The nanobody in these designs covered a mostly helical surface of its target, a response regulator. Hydrophobic side chains lay there among acidic residues and lysines, and a loop supplied one more lysine. The structures and binding changes described here were all predicted by computation, and none was observed in an experiment.

Target sequence: MTGDDIFKGKKILVVDDERDVLETLEELLDEFDIETASTFESAIELMESKAYDAAILDIMGVKGFDLLEIAAEKKIPVLMLTAHGLNPDNLVGSIKLGAKSYIPKEKMSEIDIYLKEVLIAQEKGIEKPGNWFARLGSFFDNRFGEGWKNKDKRFWEEFDRTFEVSKDELEKIM

Starting nanobody: DVQLVESGGGLVQPGGSLRLSCAASESAFEFLSFAWYRQGPGEQRELVAVIYGDGSTEYADSVKGRFTISRDNAKNMVYLLMSNLRPEDTAVYYCNRYYGNPWGQGTQVTVSS

Predicted complex (target, then binder):
Amino acid sequence: MTGDDIFKGKKILVVDDERDVLETLEELLDEFDIETASTFESAIELMESKAYDAAILDIMGVKGFDLLEIAAEKKIPVLMLTAHGLNPDNLVGSIKLGAKSYIPKEKMSEIDIYLKEVLIAQEKGIEKPGNWFARLGSFFDNRFGEGWKNKDKRFWEEFDRTFEVSKDELEKIM
Amino acid sequence: DVQLVESGGGLVQPGGSLRLSCAASESAFEFLSFAWYRQGPGEQRELVAVIYGDGSTEYADSVKGRFTISRDNAKNMVYLLMSNLRPEDTAVYYCNRYYGNPWGQGTQVTVSS
């Protein structure tokens, strides 16, 4: 199975209260079937009435953590994409609630890489994909400051033990 | 899934007060929104109060000014302080995620007339 074949026809829900972000994501992800919502309530309606292969959720302005838990219960893999919610506590909270990745909006131009990694992980039955964290490690170290993991040391020890990193997959996705 | 256990119900006279408690087993508790609901015999469950992850609250019109929802993130607890109780407040009270199921057993509140 090559990467492009599993992406055809995939339906992606994108939730963000900023219209510019929704429009940018529609352009960046134009090979996918994108549906957008700008409020918590409309996102819930869409998830109740339609099936999605993945969701991209902001944290702020749309009750993103509540959406994340609902999507996870529906087995919809979630990528968090955030600017104002970018901090270590929200990163940990996103993972605990079942997010497949947590992406800074500064990296939005590369969102297709992260989305495709999630979709590939779903196809392969990988429950806890870790390549996104490997890609973003230096960004988080810079943004959050040295030693930022110390607050949640036990959590990060468990994360390192259980999340799957594949060097081959890191090198394949362009 | 979040397991939620309600407690604190009982028999109370009109005008009295009760505090309901809701214990959650979720380690990500502080990020989620919770709500109290109630259901009388043969009635549909109705929303009573919501507390969001940011601590903001909303109330049904029928309980505004009488009920207070609160949370303790350190203890994973949600509370409903009910004051000036009326016979129409008689119901089984349920705590849940604002958008979720499954439901717990609830706790019975009976306001005797």
């Amino acid at each position: 199975m090559t990467g492009d074949d599993i992406f055809k026809g995939k339906k992606i829900l994108v939730v963000d209260d900023e219209r510019d972000v929704l429009e940018t994501l529609e352009e960046l992800l134009d090979e996918f079937d994108i549906e957008t919502a700008s409020t918590f309530e409309s996102a819930i309606e869409l998830m109740e009435s339609k099936a999605y292969d993945a969701a991209i959720l902001d944290i702020m302005g749309v009750k993103g953590f509540d959406l994340l838990e609902i999507a996870a219960e529906k087995k919809i893999p979630v990528l968090m994409l955030t600017a104002h919610g970018l901090n270590p506590d929200n990163l940990v909270g996103s993972i605990k609630l079942g997010a497949k990745s947590y992406i800074p909006k500064e990296k939005m131009s590369e969102i297709d890489i992260y989305l495709k990694e999630v979709l590939i992980a779903q196809e392969k039955g990988i429950e806890k994909p870790g390549n996104w964290f490997a890609r973003l490690g230096s960004f988080f170290d810079n943004r959050f400051g040295e030693g930022w993991k110390n607050k949640d040391k036990r959590f990060w020890e468990e994360f390192d033990r259980t999340f799957e990193v594949s060097k081959d997959e890191l090198e394949k996705i362009m | 899934d979040v397991q939620l256990v309600e407690s604190g119900g009982g028999l109370v006279q009109p005008g009295g007060s009760l505090r309901l408690s809701c214990a959650a087993s979720e380690s990500a508790f502080e990020f989620l929104s919770f709500a109290w609901y109630r259901q009388g015999p043969g009635e549909q469950r109705e929303l009573v109060a919501v507390i969001y992850g940011d601590g903001s609250t909303e109330y049904a019109d029928s309980v505004k000014g009488r009920f207070t929802i609160s949370r303790d993130n350190a203890k994973n607890m949600v509370y409903l302080l009910m004051s000036n109780l009326r016979p129409e407040d008689t119901a089984v009270y349920y705590c849940n995620r604002y958008y979720g199921n499954p439901w717990g057993q609830g706790t019975q509140v009976t306001v005797s007339s």

Residues were numbered sequentially along each chain, without an antibody numbering scheme. Each design made one replacement in the template, meaning the best nanobody up to that point, and was compared with it.

## Design 1: position 27

Relative to the starting template, S to E at position 27 made the predicted interaction neither stronger nor weaker. The binder's S27, in CDR1, had only grazed target K96. A glutamate could in principle pair with that lysine, but E27 formed no lasting contact with the target. The template kept its serine.

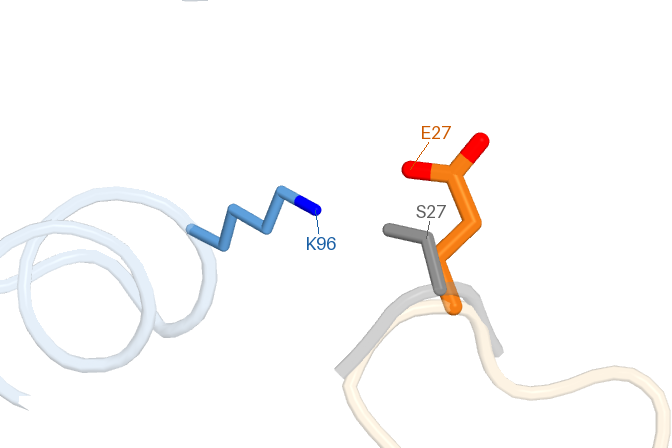
S to E at position 27 beside target K96, with the old side chain gray, the new one orange and target residues blue. These views use one predicted model apiece and draw its polar contacts as dashes; the description keeps to bonds found in a majority of the models.

## Design 2: position 32

For F in place of L at position 32, the affinity prediction pointed sharply down. The binder's L32, also in CDR1, had rested against target E69 and L97, whereas the variant could not be placed on the target with confidence. Phenylalanine is hydrophobic too, so the site may have depended on the size and shape of leucine. L32 was retained.

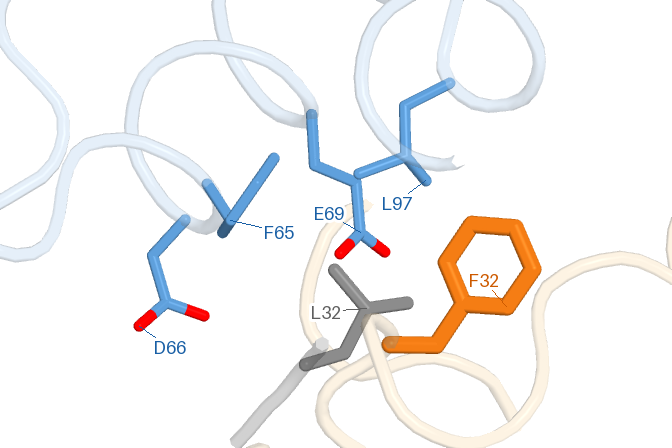
L to F at position 32, with target F65, D66, E69 and L97.

## Design 3: position 32

With L to G at position 32, computed binding came out far weaker than for the template. No reliable binding arrangement emerged. Glycine removed the side chain that had met target E69 and L97, which probably left a gap and may also have loosened the loop. The template was unchanged.

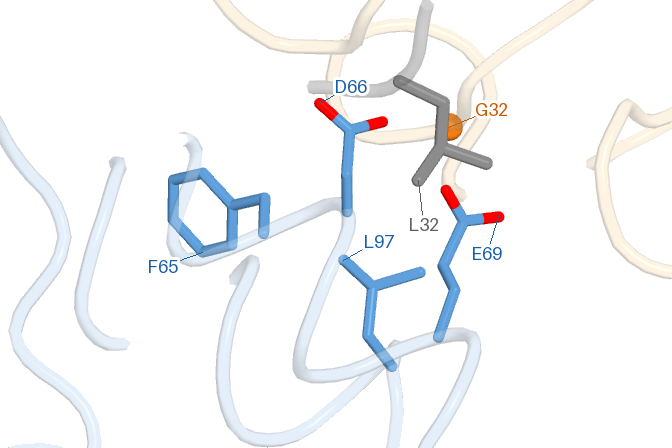
L to G at position 32, shown near target F65, D66, E69 and L97.

## Design 4: position 26

According to the prediction, the variant with E to R at position 26 bound better than the template. The binder's E26, in CDR1, had made no persistent target contact, while R26 formed a salt bridge with target E69. The replacement both removed a negative charge near an acidic surface and supplied a positive one, and this design could not separate those effects. It became the new template.

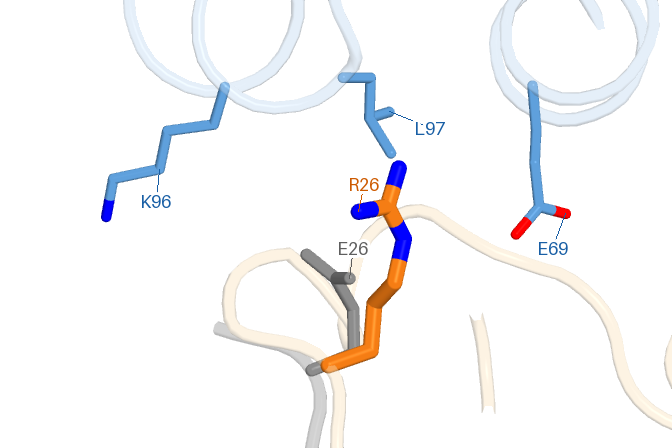
E to R at position 26, with target E69, K96 and L97.

## Design 5: position 32

Modelled binding fell steeply with L to P at position 32. In the updated template, the binder's L32 lay against target F65 as well as E69 and L97. The proline variant had no dependable pose. Its short ring probably could not fill the space that leucine had occupied, and may have distorted the CDR1 backbone. It was not carried forward.

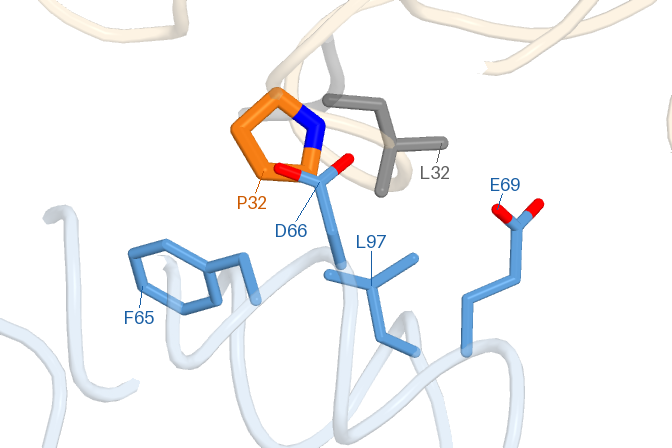
L to P at position 32, laid onto the earlier design's pose, with target F65, D66, E69 and L97.

## Design 6: position 32

When L to Y at position 32 was applied, binding was expected to weaken greatly. The fit of leucine against target F65, E69 and L97 gave way to an uncertain placement of the binder. As with phenylalanine, a broad, rigid ring seemed ill suited to this space, and the added hydroxyl offered no evident rescue. L32 stayed.

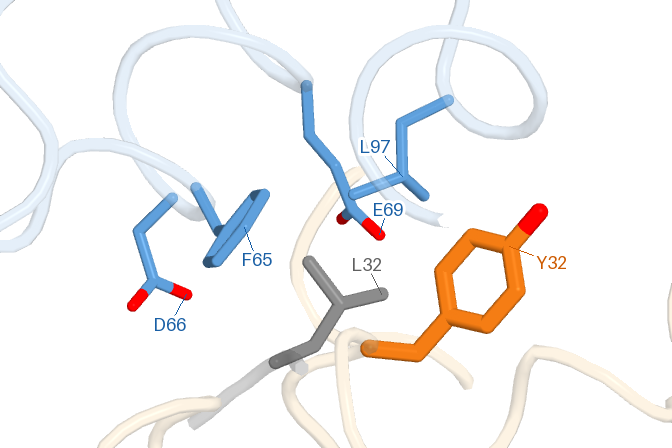
L to Y at position 32, alongside target F65, D66, E69 and L97.

## Design 7: position 97

Relative to the template, R to N at position 97 made the predicted interaction weaker. The binder's R97, in CDR3, had leaned on target E69 and formed a salt bridge with target E73. The shorter, neutral N97 only brushed E69 and lost the bridge. The binder's Y99 gained contact with target D66, but this evidently did not compensate. These glutamates appeared to favor a long, positive side chain, and R97 was kept.

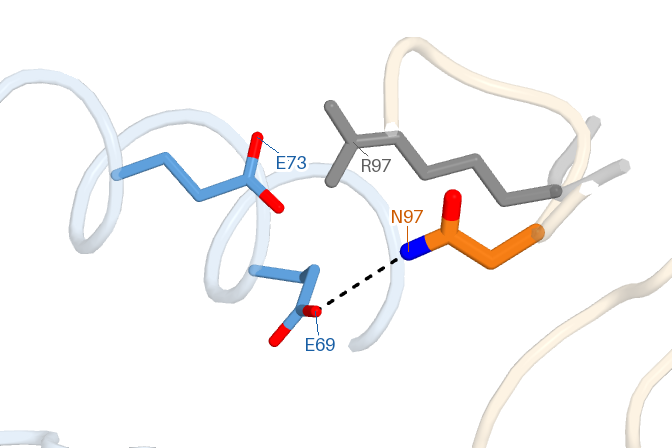
R to N at position 97, with target E69 and E73.

## Design 8: position 31

The affinity prediction for F to D at position 31 was far below the template's. The binder's F31, in CDR1, had spread its ring across target F65, D89, N90 and G93, and with aspartate the binding arrangement became uncertain. Losing that broad nonpolar surface was a likely cause, perhaps compounded by placing a negative charge near target D89. The template kept F31.

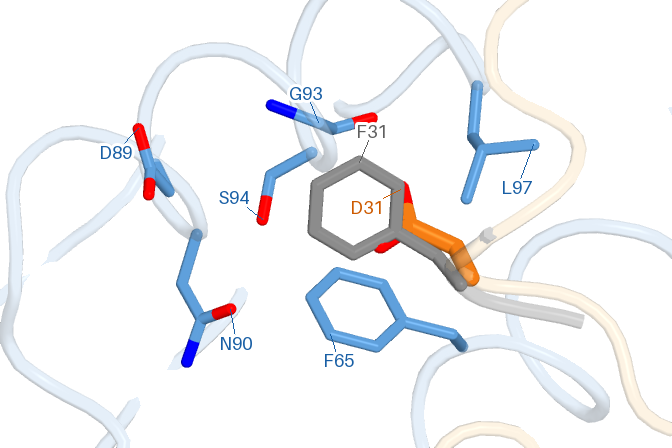
F to D at position 31, laid onto the earlier design's pose, with target F65, D89, N90, G93, S94 and L97.

## Design 9: position 52

With Y to L at position 52, computed binding came out about equal to the template's. The binder's Y52, in CDR2, had lain against K63 in a target loop, and L52 did the same. Either side chain could plausibly cover the hydrocarbon stem of a lysine, so neither ring nor hydroxyl seemed essential. With no clear gain, Y52 remained.

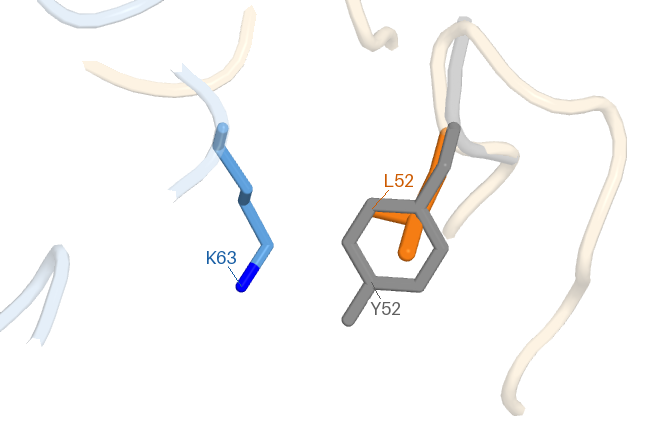
Y to L at position 52, beside target K63.

## Design 10: position 32

According to the prediction, the variant with L to R at position 32 bound far worse than the template. Although target E69 offered an opposite charge nearby, no trustworthy pose was found. The binder's leucine had also met target F65 and L97, and a long, charged side chain was probably a poor match for those hydrophobic neighbors. The replacement was dropped.

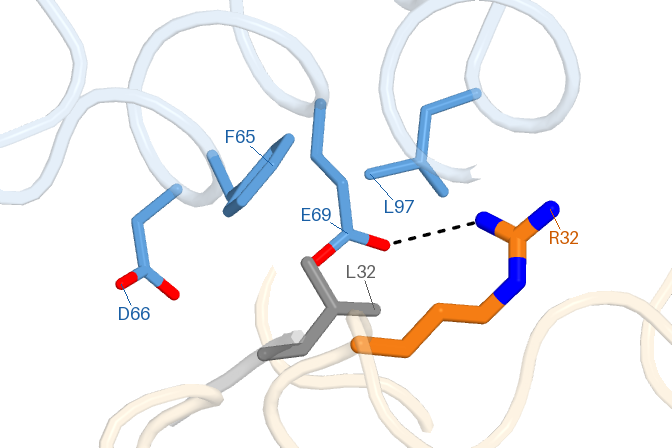
L to R at position 32, near target F65, D66, E69 and L97.

## Design 11: position 26

Modelled binding stayed about level with R to F at position 26. The binder's R26 had formed a salt bridge with target E69, whereas F26 made only glancing contact with it. That the bridge could go at no clear cost suggested that the gain in design 4 owed much to removing the glutamate. The template kept R26.

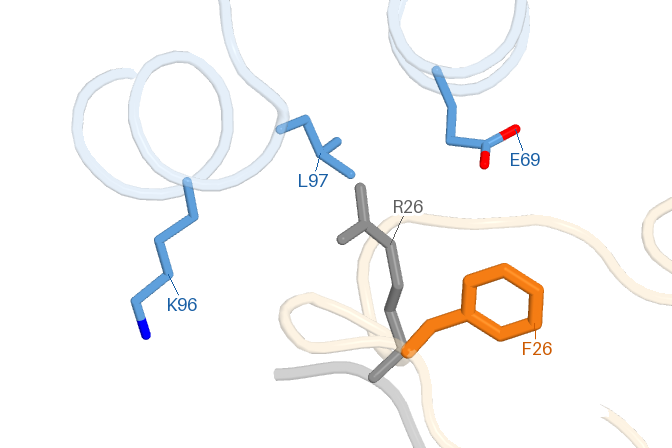
R to F at position 26, with target E69, K96 and L97.

## Design 12: position 98

When Y to I at position 98 was applied, binding was expected to strengthen. The binder's Y98, in CDR3, had contacted target F40 and K63. I98 kept both and also reached target D66, while the neighboring binder residue Y99 gained contact with target E48. The compact, branched side chain may have let CDR3 settle more closely onto the surface. This design became the template, carrying R26 and I98.

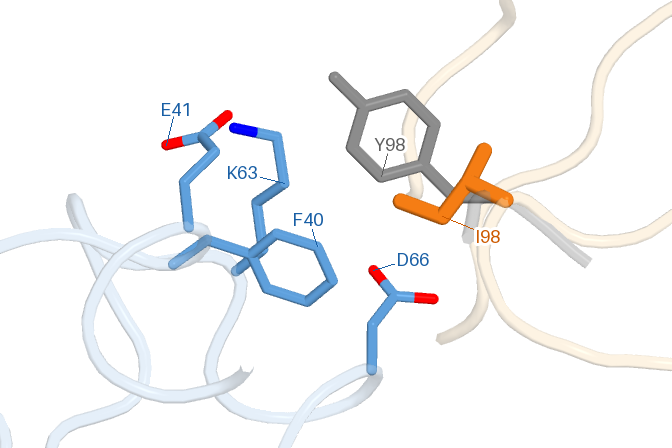
Y to I at position 98, with target F40, E41, K63 and D66.

## Design 13: position 32

Relative to the template, L to Q at position 32 made the predicted interaction much weaker. The binder's L32 had been seated against target E69 and L97, but the glutamine variant gave no credible pose. Glutamine is close to leucine in size, yet polar and differently shaped. Taken with the earlier replacements, this suggested a site that needed both the right shape and a nonpolar surface. L32 was retained.

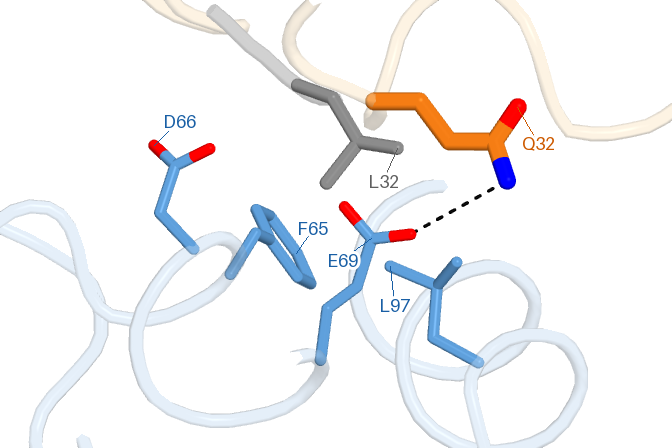
L to Q at position 32, shown with target F65, D66, E69 and L97.

## Design 14: position 100

For G to A at position 100, the affinity prediction pointed up. Neither residue at this CDR3 position made a sustained target contact, so direct packing did not explain the gain. The adjacent binder residue Y99, however, acquired a hydrogen bond to target K74. Alanine restricts the backbone more than glycine and may have steadied the loop in a useful shape. A100 joined R26 and I98 in the template.

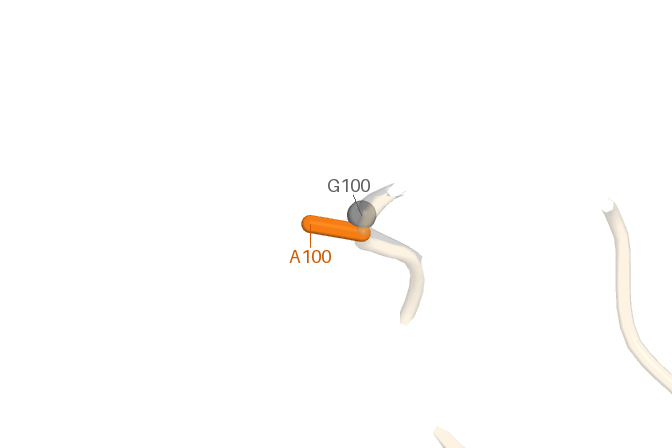
G to A at position 100, with no target residue close enough to be drawn.

## Design 15: position 31

With F to I at position 31, computed binding came out far weaker than for the template. The binder's I31 still contacted target F65 and G93 and picked up target L97, but it lost the contacts F31 had made with target D89 and N90. Since both isoleucine and aspartate fared badly, the reach and flat face of the ring probably mattered beyond hydrophobicity alone. F31 stayed.

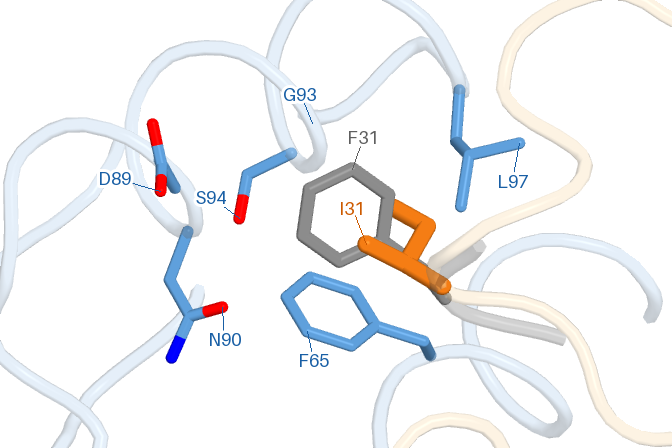
F to I at position 31, with target F65, D89, N90, G93, S94 and L97.

## The final nanobody

The best overall was design 14, which carried E to R at position 26, Y to I at position 98 and G to A at position 100. It was predicted to bind far better than the starting nanobody, and its interface was modelled with confidence.

Final sequence: DVQLVESGGGLVQPGGSLRLSCAASRSAFEFLSFAWYRQGPGEQRELVAVIYGDGSTEYADSVKGRFTISRDNAKNMVYLLMSNLRPEDTAVYYCNRIYANPWGQGTQVTVSS

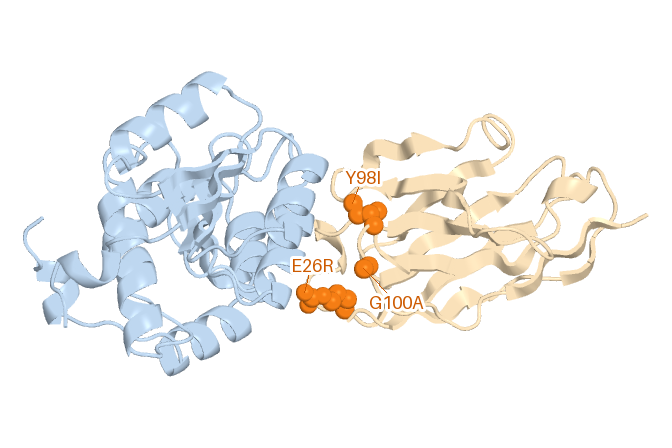
The whole final complex, with the target pale blue, the binder pale orange and the side chains that differ from the start as orange spheres.

## What the predictions favored on this target

The predictions favored two closely fitted hydrophobic residues in the binder's CDR1: the ring of F31 across target F65, D89, N90 and G93, and L32 against target F65, E69 and L97. Nearby, the binder's A28 met target L97 and its S33 hydrogen bonded to target D66, though neither was varied.

In CDR3, they favored a long, positive side chain at position 97 to pair with target E69 and E73, isoleucine over tyrosine at 98 against target F40 and D66, and alanine over glycine at 100. The binder's Y99, never itself replaced, ended up against target I44, E48 and I70, with hydrogen bonds to E48 and K74.

Other binder positions were more permissive, accepting serine or glutamate at 27, tyrosine or leucine at 52, and arginine or phenylalanine at 26. The predictions argued against an acid at 26, a short neutral residue at 97 and, most strongly, losing the ring at 31 or trading leucine at 32 for an aromatic, polar, charged or very small residue, or for proline.